The target is an EAL domain-containing protein from the Enterobacter cloacae complex, and the sequence shown may be just one domain of it. The site combines a largely nonpolar patch of helices with the edge of a neighbouring strand.

Target sequence: MSKAEQRHLHATLVRLKEAGWQIWLDDLTRELAEAFARLALPLDGVKIDRSALRERAPLAPFVQEVRAGIAQSILIEGIENSRDLARARTSGAQSGQGFLWPESRTDARVTL

Starting binder, a 74-residue minibinder: MRVIKLGGYTIEIRTFLDEDDDDDEVVFEFVVTDPDGNKFVPYIIIRRPDAGEDEDERNRFYFWDTAEREEEEE

Backbone model:
Amino acid sequence: MSKAEQRHLHATLVRLKEAGWQIWLDDLTRELAEAFARLALPLDGVKIDRSALRERAPLAPFVQEVRAGIAQSILIEGIENSRDLARARTSGAQSGQGFLWPESRTDARVTL
Amino acid sequence: MRVIKLGGYTIEIRTFLDEDDDDDEVVFEFVVTDPDGNKFVPYIIIRRPDAGEDEDERNRFYFWDTAEREEEEE
Repeated sequence: MSKAEQRHLHATLVRLKEAGWQIWLDDLTRELAEAFARLALPLDGVKIDRSALRERAPLAPFVQEVRAGIAQSILIEGIENSRDLARARTSGAQSGQGFLWPESRTDARVTL
Repeated sequence: MRVIKLGGYTIEIRTFLDEDDDDDEVVFEFVVTDPDGNKFVPYIIIRRPDAGEDEDERNRFYFWDTAEREEEEE
């Protein structure tokens, strides 16, 4: 059952990609990286959750882990200040998002 | 609802149609329970670069997934 569900999810996403859809995982945390690496979904990109910026652990090794096992295009969420931006710029991620651009007062997840 | 168990994680999956004004998206919502019992809610968001032509296909995908497909079939 569990393995069949994993295959079904994977096949569904493959069909959507073949039809031209963009598939992005949102709100990935450090705690979830192993689970999604094991799932091995055919993702176009990943948005790394804001919690990764709040933790003291270095961001660059996490981005490298995500790129190696989960998705090639990586966006860092929750960039609210210049310290966040500096960490995101040196992480190896391709893009960022947050209240810094444009200024927003909401902490809700942003769907692109 | 579908559930995947993998390496001590429990991953529950739901599919929704998010009808925000600027775009329509198919969403796979996950509720992931890690081995320590912590819960996380990541999402897969599926967006169309050209949304005008494919609304019927997106709706078909949504209905196909929520109809659960024939769980007991090959």

All structures and binding effects here come from computation, not measurement. Each round makes changes to the parent sequence, the best design so far, and they are carried forward only if predicted binding improves.

## Round 1

Q: Is D23→A predicted to be deleterious to binding of the target?

A: No, it is neutral. Neither aspartate nor alanine at this binder loop position makes steady contact with the target. The pose shifts, bringing binder R60 against target L75 and binder F61 against target I79, but it also puts R60 near the like charge of target K47.

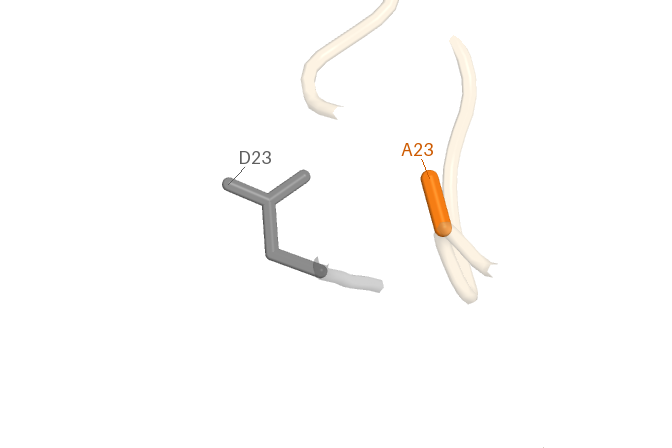
D23→A, with the old binder laid onto the new pose and no target residue close enough to draw; in the close-ups, old side chains are gray, new ones orange and target residues blue. Only one of the repeated predictions is pictured each time, with dashes for its possible hydrogen bonds; the description keeps to bonds found in a majority of the models.

## Round 2

Q: Up, down, or flat: predicted binding after L6→W + Y9→F?

A: Down. In the parent, L6 on the binder's first strand rests against target R38 and L39, while Y9 on the second lies against target A35 and hydrogen-bonds to the backbone of target E31. The variant cannot be placed with confidence. Tryptophan may be too bulky, and phenylalanine lacks tyrosine's hydroxyl, but either change or both could be responsible.

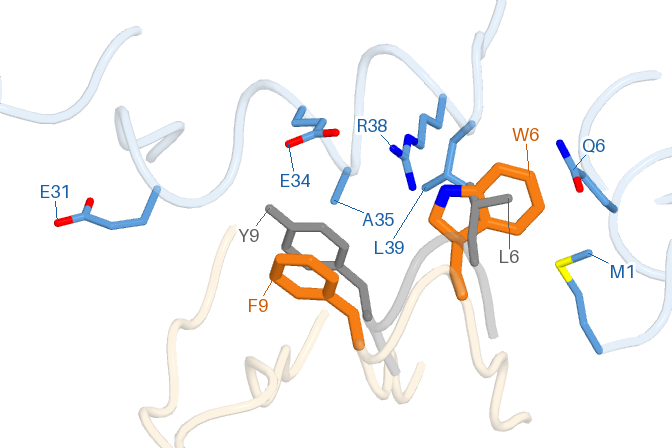
L6→W + Y9→F, with target residues including E31, A35, R38 and L39.

## Round 3

Q: Claim: the R2→E + K5→N variant and the parent sequence are predicted to bind about equally. True or false?

A: False; the variant is predicted to bind worse. On the binder's first strand, R2 forms a salt bridge with target E5 and a hydrogen bond with target H8, and K5 makes a backbone hydrogen bond to target S2. No reliable pose emerges for the variant. Repulsion between the new glutamate and target E5 is plausible, though the effect of K5→N cannot be separated out.

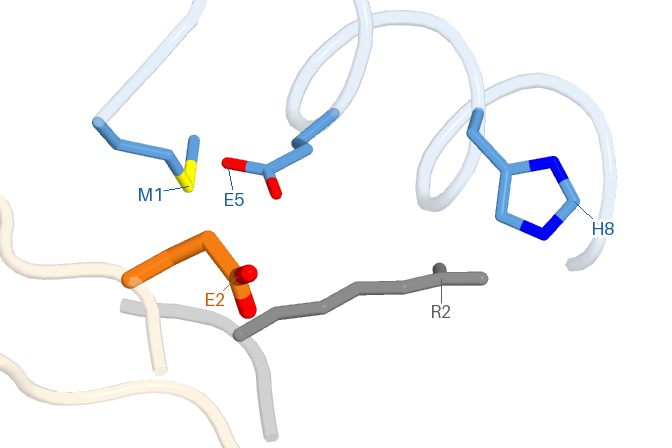
R2→E, with target M1, E5 and H8.

## Round 4

Q: What would you expect R2→K + R58→F to do to binding strength, if anything?

A: Probably nothing, according to the prediction. Binder K2 still touches target E5 but loses arginine's salt bridge and its contacts with target H8. On the binder's helix, R58 has no steady partner, whereas F58 meets target W21, and nearby F61 picks up target R15. The gains may offset the losses, or neither may matter much.

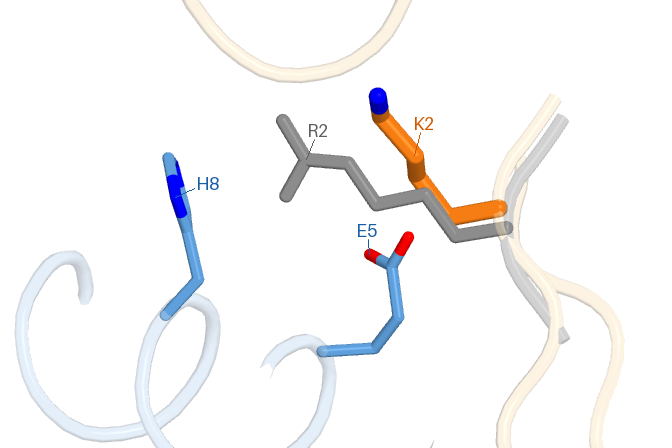
R2→K, with target E5 and H8.

## Round 5

Q: Is R48→K deleterious to predicted binding?

A: No, it is neutral. This binder loop residue leans on target W21 before and after, although the pose moves. Both side chains are long and positively charged, so either seems able to lie along the tryptophan ring.

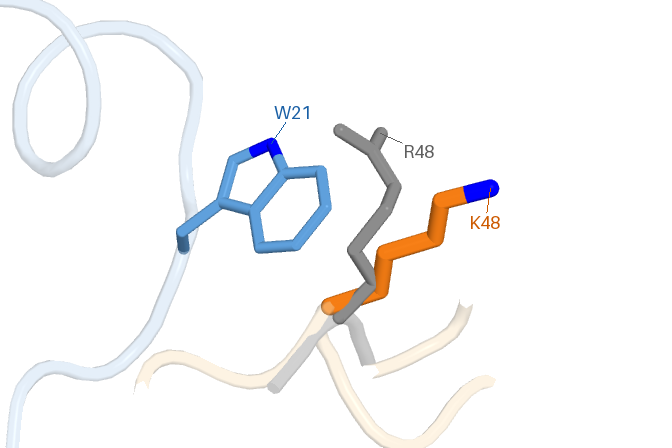
R48→K, with target W21.

## Round 6

Q: After I11→K, is computed binding up, down, or flat?

A: Down. I11, on the binder's second strand, makes a nonpolar contact with target L39, and with lysine there the complex has no dependable pose. The likely cost is putting a charge against a leucine, which cannot compensate it for the water it sheds.

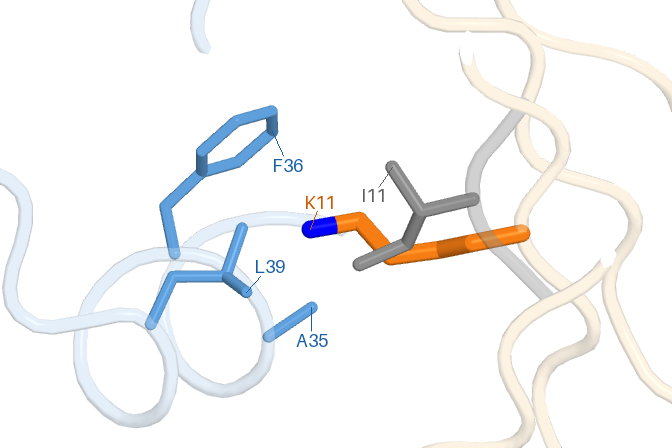
I11→K, with target A35, F36 and L39.

## Round 7

Q: Claim: the D23→V variant matches the parent sequence in predicted binding. True or false?

A: True, they are about equal. The pose shifts, but valine, like aspartate and alanine, finds no lasting target partner from this binder loop. Charge and size appear to matter little here.

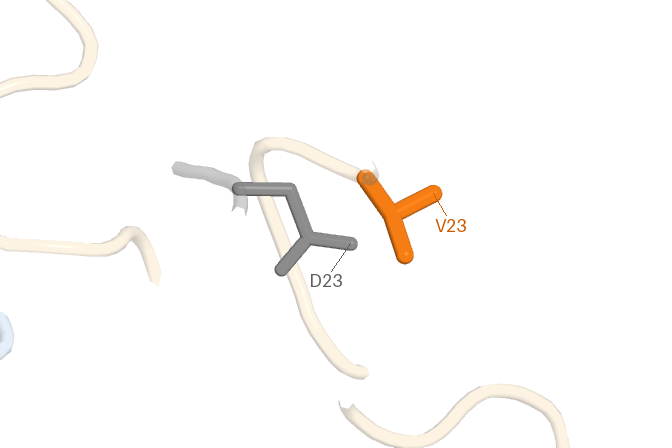
D23→V, with the old binder laid onto the new pose and no target residue near enough to draw.

## Round 8

Q: What would you expect I11→Q to do to the strength of binding?

A: Probably weaken it, the prediction says. Binder I11 sits against target L39, and glutamine, like lysine, leaves the pose uncertain. Since glutamine is uncharged, charge alone cannot explain both results. The shared problem is more likely the loss of a branched, nonpolar side chain.

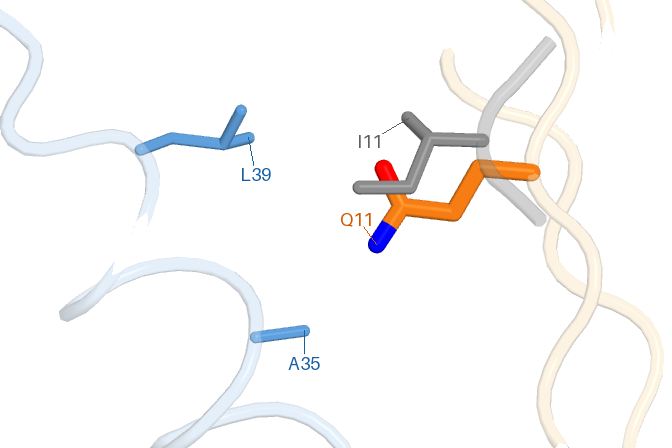
I11→Q, with target A35 and L39.

## Round 9

Q: Is I4→Q expected to be deleterious to binding?

A: Yes, deleterious. From the binder's first strand, I4 nestles among target E5, Q6 and L39. The variant has no trustworthy pose to inspect. Although two of those neighbours are polar, the result suggests that this spot favors hydrocarbon, which can cover their nonpolar stems as well as the leucine.

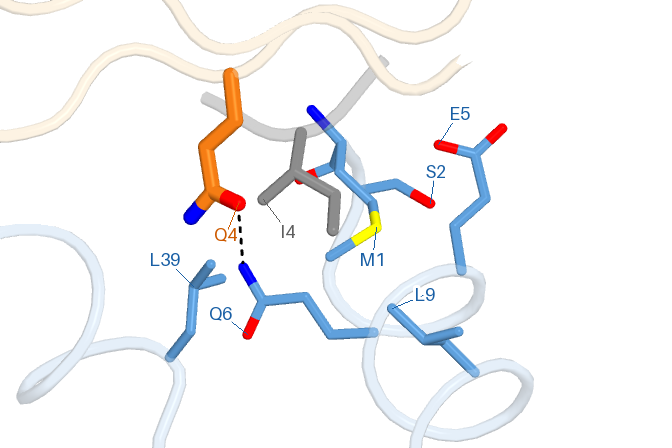
I4→Q, with target residues including E5, Q6, L9 and L39.

## Round 10

Q: Up, down, or flat: modelled binding after V32→L?

A: Down. V32, on the binder's third strand, contacts target L32, and the variant's placement is uncertain. Leucine is also nonpolar, so shape is the likelier issue. Its extra carbon may crowd the target helix, and it lacks the branching next to the backbone that suits valine to a strand.

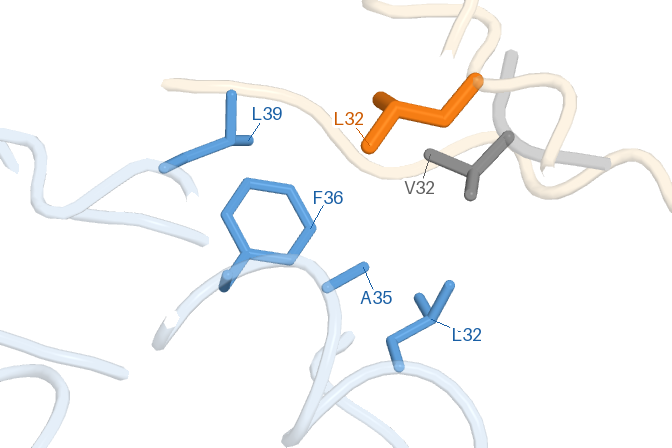
Binder V32→L, with target L32, A35, F36 and L39.

## Round 11

Q: Claim: the V3→T variant and the parent sequence have about the same predicted affinity. True or false?

A: True. Both residues only graze target S2 and E5, though the pose shifts. Side chains alternate faces along a strand, so binder position 3 probably points away from the surface that R2 and I4 engage. Threonine also preserves valine's shape.

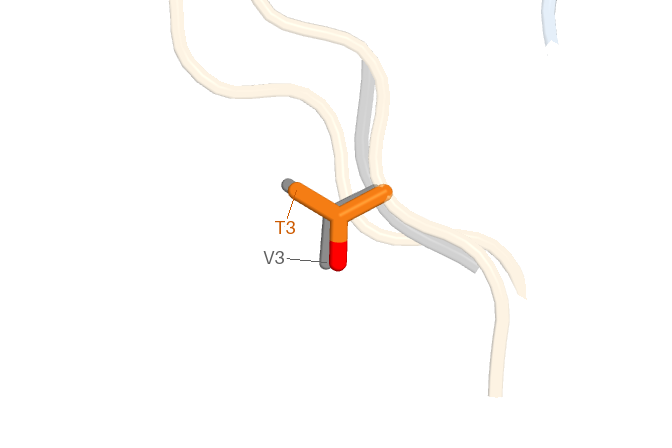
V3→T, with no target residue close enough to draw.

## Round 12

Q: What, if anything, would you expect R69→I to do to binding?

A: Probably nothing; predicted binding is about the same. The pose moves, but neither side chain at this position on the binder's helix holds a contact with the target. The added nonpolar surface apparently has nothing to cover.

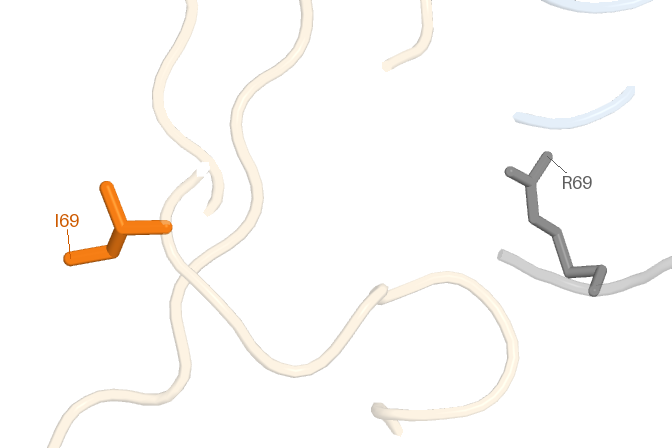
R69→I, with the old binder laid onto the new pose and no target residue within drawing range.

## Round 13

Q: Is D34→T predicted to be deleterious to binding?

A: No; it is advantageous by a large margin, and the variant becomes the parent sequence. D34, on the binder's third strand, has no steady target contact, and T34 only brushes target E31 and L32. The pose shifts, with binder I44 gaining target I23 and W24, and binder F61 gaining target G96.

Threonine's own contacts do not explain so large a gain. It may help by removing a negative charge near target E31, or by steadying the strand, since it favors that conformation much more than aspartate does.

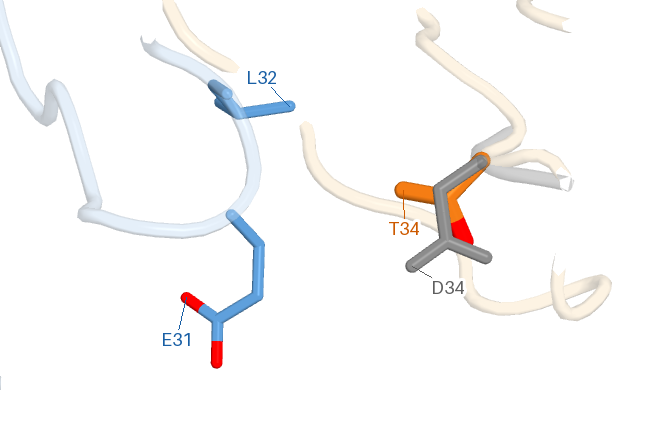
D34→T, with target E31 and L32.

## Round 14

Q: Does F40→R send predicted binding up, down, or leave it flat?

A: Down. F40, on the binder's fourth strand, covers target T29, E31 and L32. Arginine keeps the latter two and adds a salt bridge with E31, but loses T29. Elsewhere, binder F28 loses target T12 and L13, and binder Y9 switches its hydrogen bond from target E34 to the E31 backbone. A salt bridge seems a poor trade for the ring's broad packing.

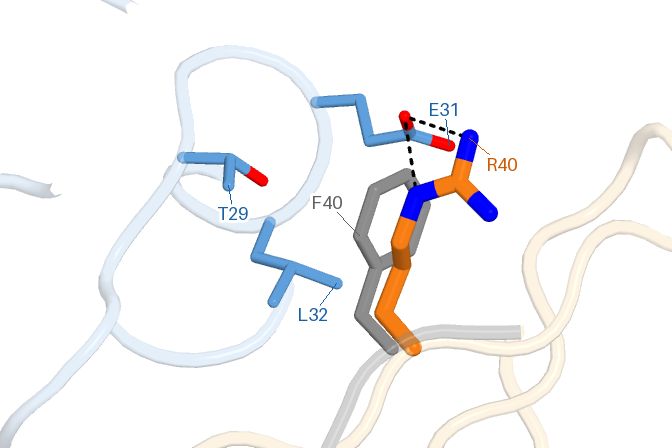
F40→R, with target T29, E31 and L32.

## Round 15

Q: Claim: the D56→N variant and the parent sequence are expected to bind about equally. True or false?

A: True. On the binder's helix, D56 forms a salt bridge with target K47, while N56 instead makes a backbone hydrogen bond to target Q97. Binder I45 gains target D26, but binder F28 and I44 lose some packing. The salt bridge appears replaceable.

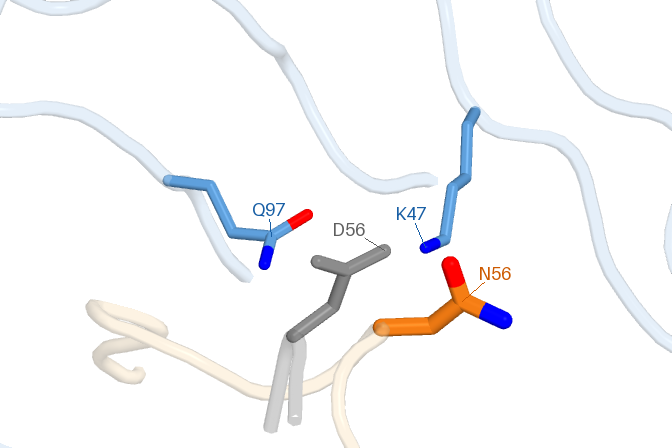
D56→N, with target K47 and Q97.

## Round 16

Q: What would you expect R47→F to do to binding strength?

A: Probably nothing, going by the prediction. R47, on the binder's fourth strand, lightly touches target W21 and Q22. In a shifted pose, F47 lies against target Q22 and W24 and pairs its backbone with Q22. However, binder F28 loses target L16, and binder I44 loses target W24 and L43, which may cancel the local gain.

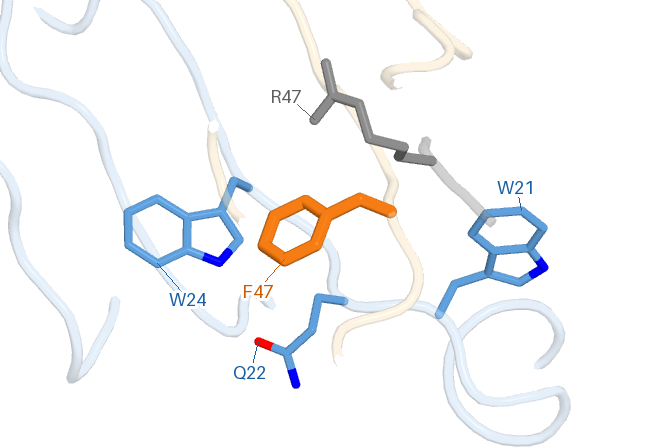
R47→F, with target W21, Q22 and W24.

## Round 17

Q: Is P42→A + P49→R deleterious to computed binding?

A: No; it is advantageous, and both changes join the parent sequence. On the binder's fourth strand, P42 touches target L32 and F36, while A42 keeps only F36. In the following loop, P49 contacts target G20, whereas R49 reaches target Q22. Binder F30, I45 and F61 gain target L39, D26 and W101 respectively, while binder R2 loses target H8 and binder F28 loses target T12.

Proline restricts the backbone and has no amide hydrogen to donate, so replacing it may let the strand and loop settle better. Neither change is tested alone, so the credit belongs to the pair.

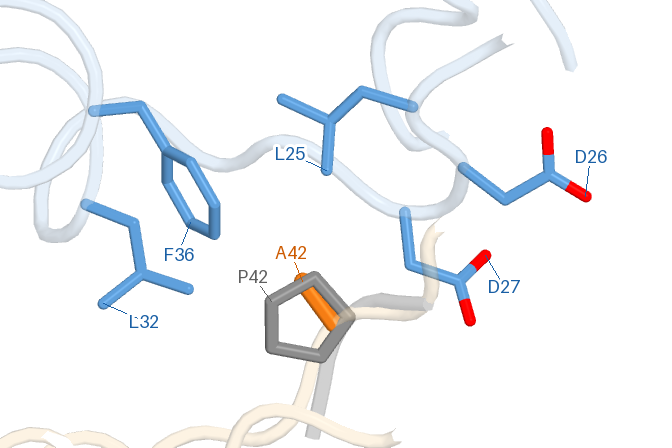
P42→A, with target L25, D26, D27, L32 and F36.

## Round 18

Q: Up, down, or flat: predicted binding after N59→E?

A: Up, and the change is kept. N59, on the binder's helix, touches target F99, whereas E59 has no steady partner. As the pose shifts, binder F28 gains target T12 and L16, and binder I44 gains target L13. Binder F30 and I44 give up target L39 and L43 respectively, and binder I45 loses its backbone hydrogen bond with target W24.

The benefit looks indirect, and the contacts do not settle its cause. Glutamate favors helices more than asparagine does, which may contribute.

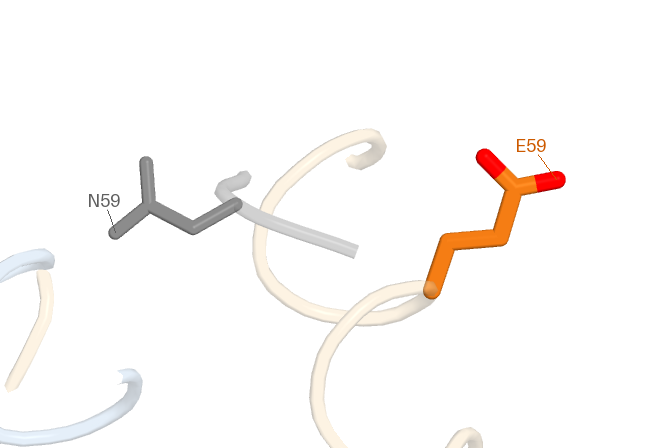
N59→E, with the old binder laid onto the new pose and no target residue close enough to draw.

## What the target wants

The best design carries D34→T + P42→A + P49→R + N59→E. It is predicted to bind far better than the starting binder, and its interface is modelled with confidence.

Final sequence: MRVIKLGGYTIEIRTFLDEDDDDDEVVFEFVVTTPDGNKFVAYIIIRRRDAGEDEDERERFYFWDTAEREEEEE

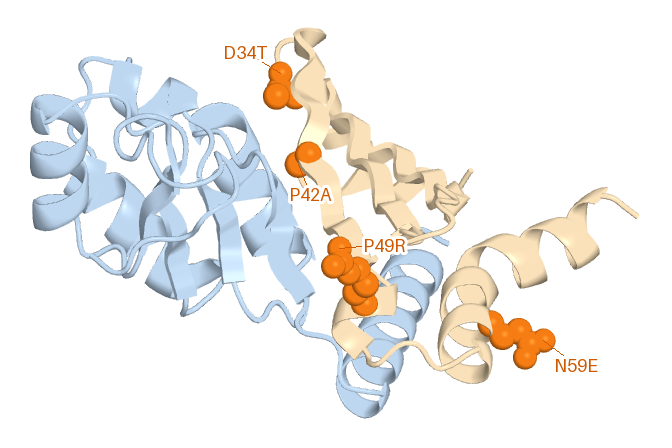
The whole final complex, with the target pale blue, the binder pale orange and the side chains that differ from the start as orange spheres.

The predictions favor a nonpolar sheet face fitted against the target's helices. On the binder, that means isoleucines at 4 and 11 against target L39, a compact valine at 32 against target L32, and an aromatic ring at 40 over target E31 and L32. Binder L6 and Y9, changed only together, are best left in place.

Other modelled contacts are not tested directly. Binder F28, F30, I44 and I46 cover the patch that includes target L9, L13, L16 and F36, binder F61 and W64 add aromatic packing from the helix, and binder Y43 pairs its backbone with target D26.

Around this core, the predictions favor binder T34, A42 together with R49, and E59, along with keeping a positive residue at position 2 near target E5. Binder positions 3, 23, 47, 48, 56 and 69 tolerate the changes tried, without benefit. The predictions argue against putting polar side chains at 4 or 11, lengthening V32, or trading the ring of F40 for a salt bridge.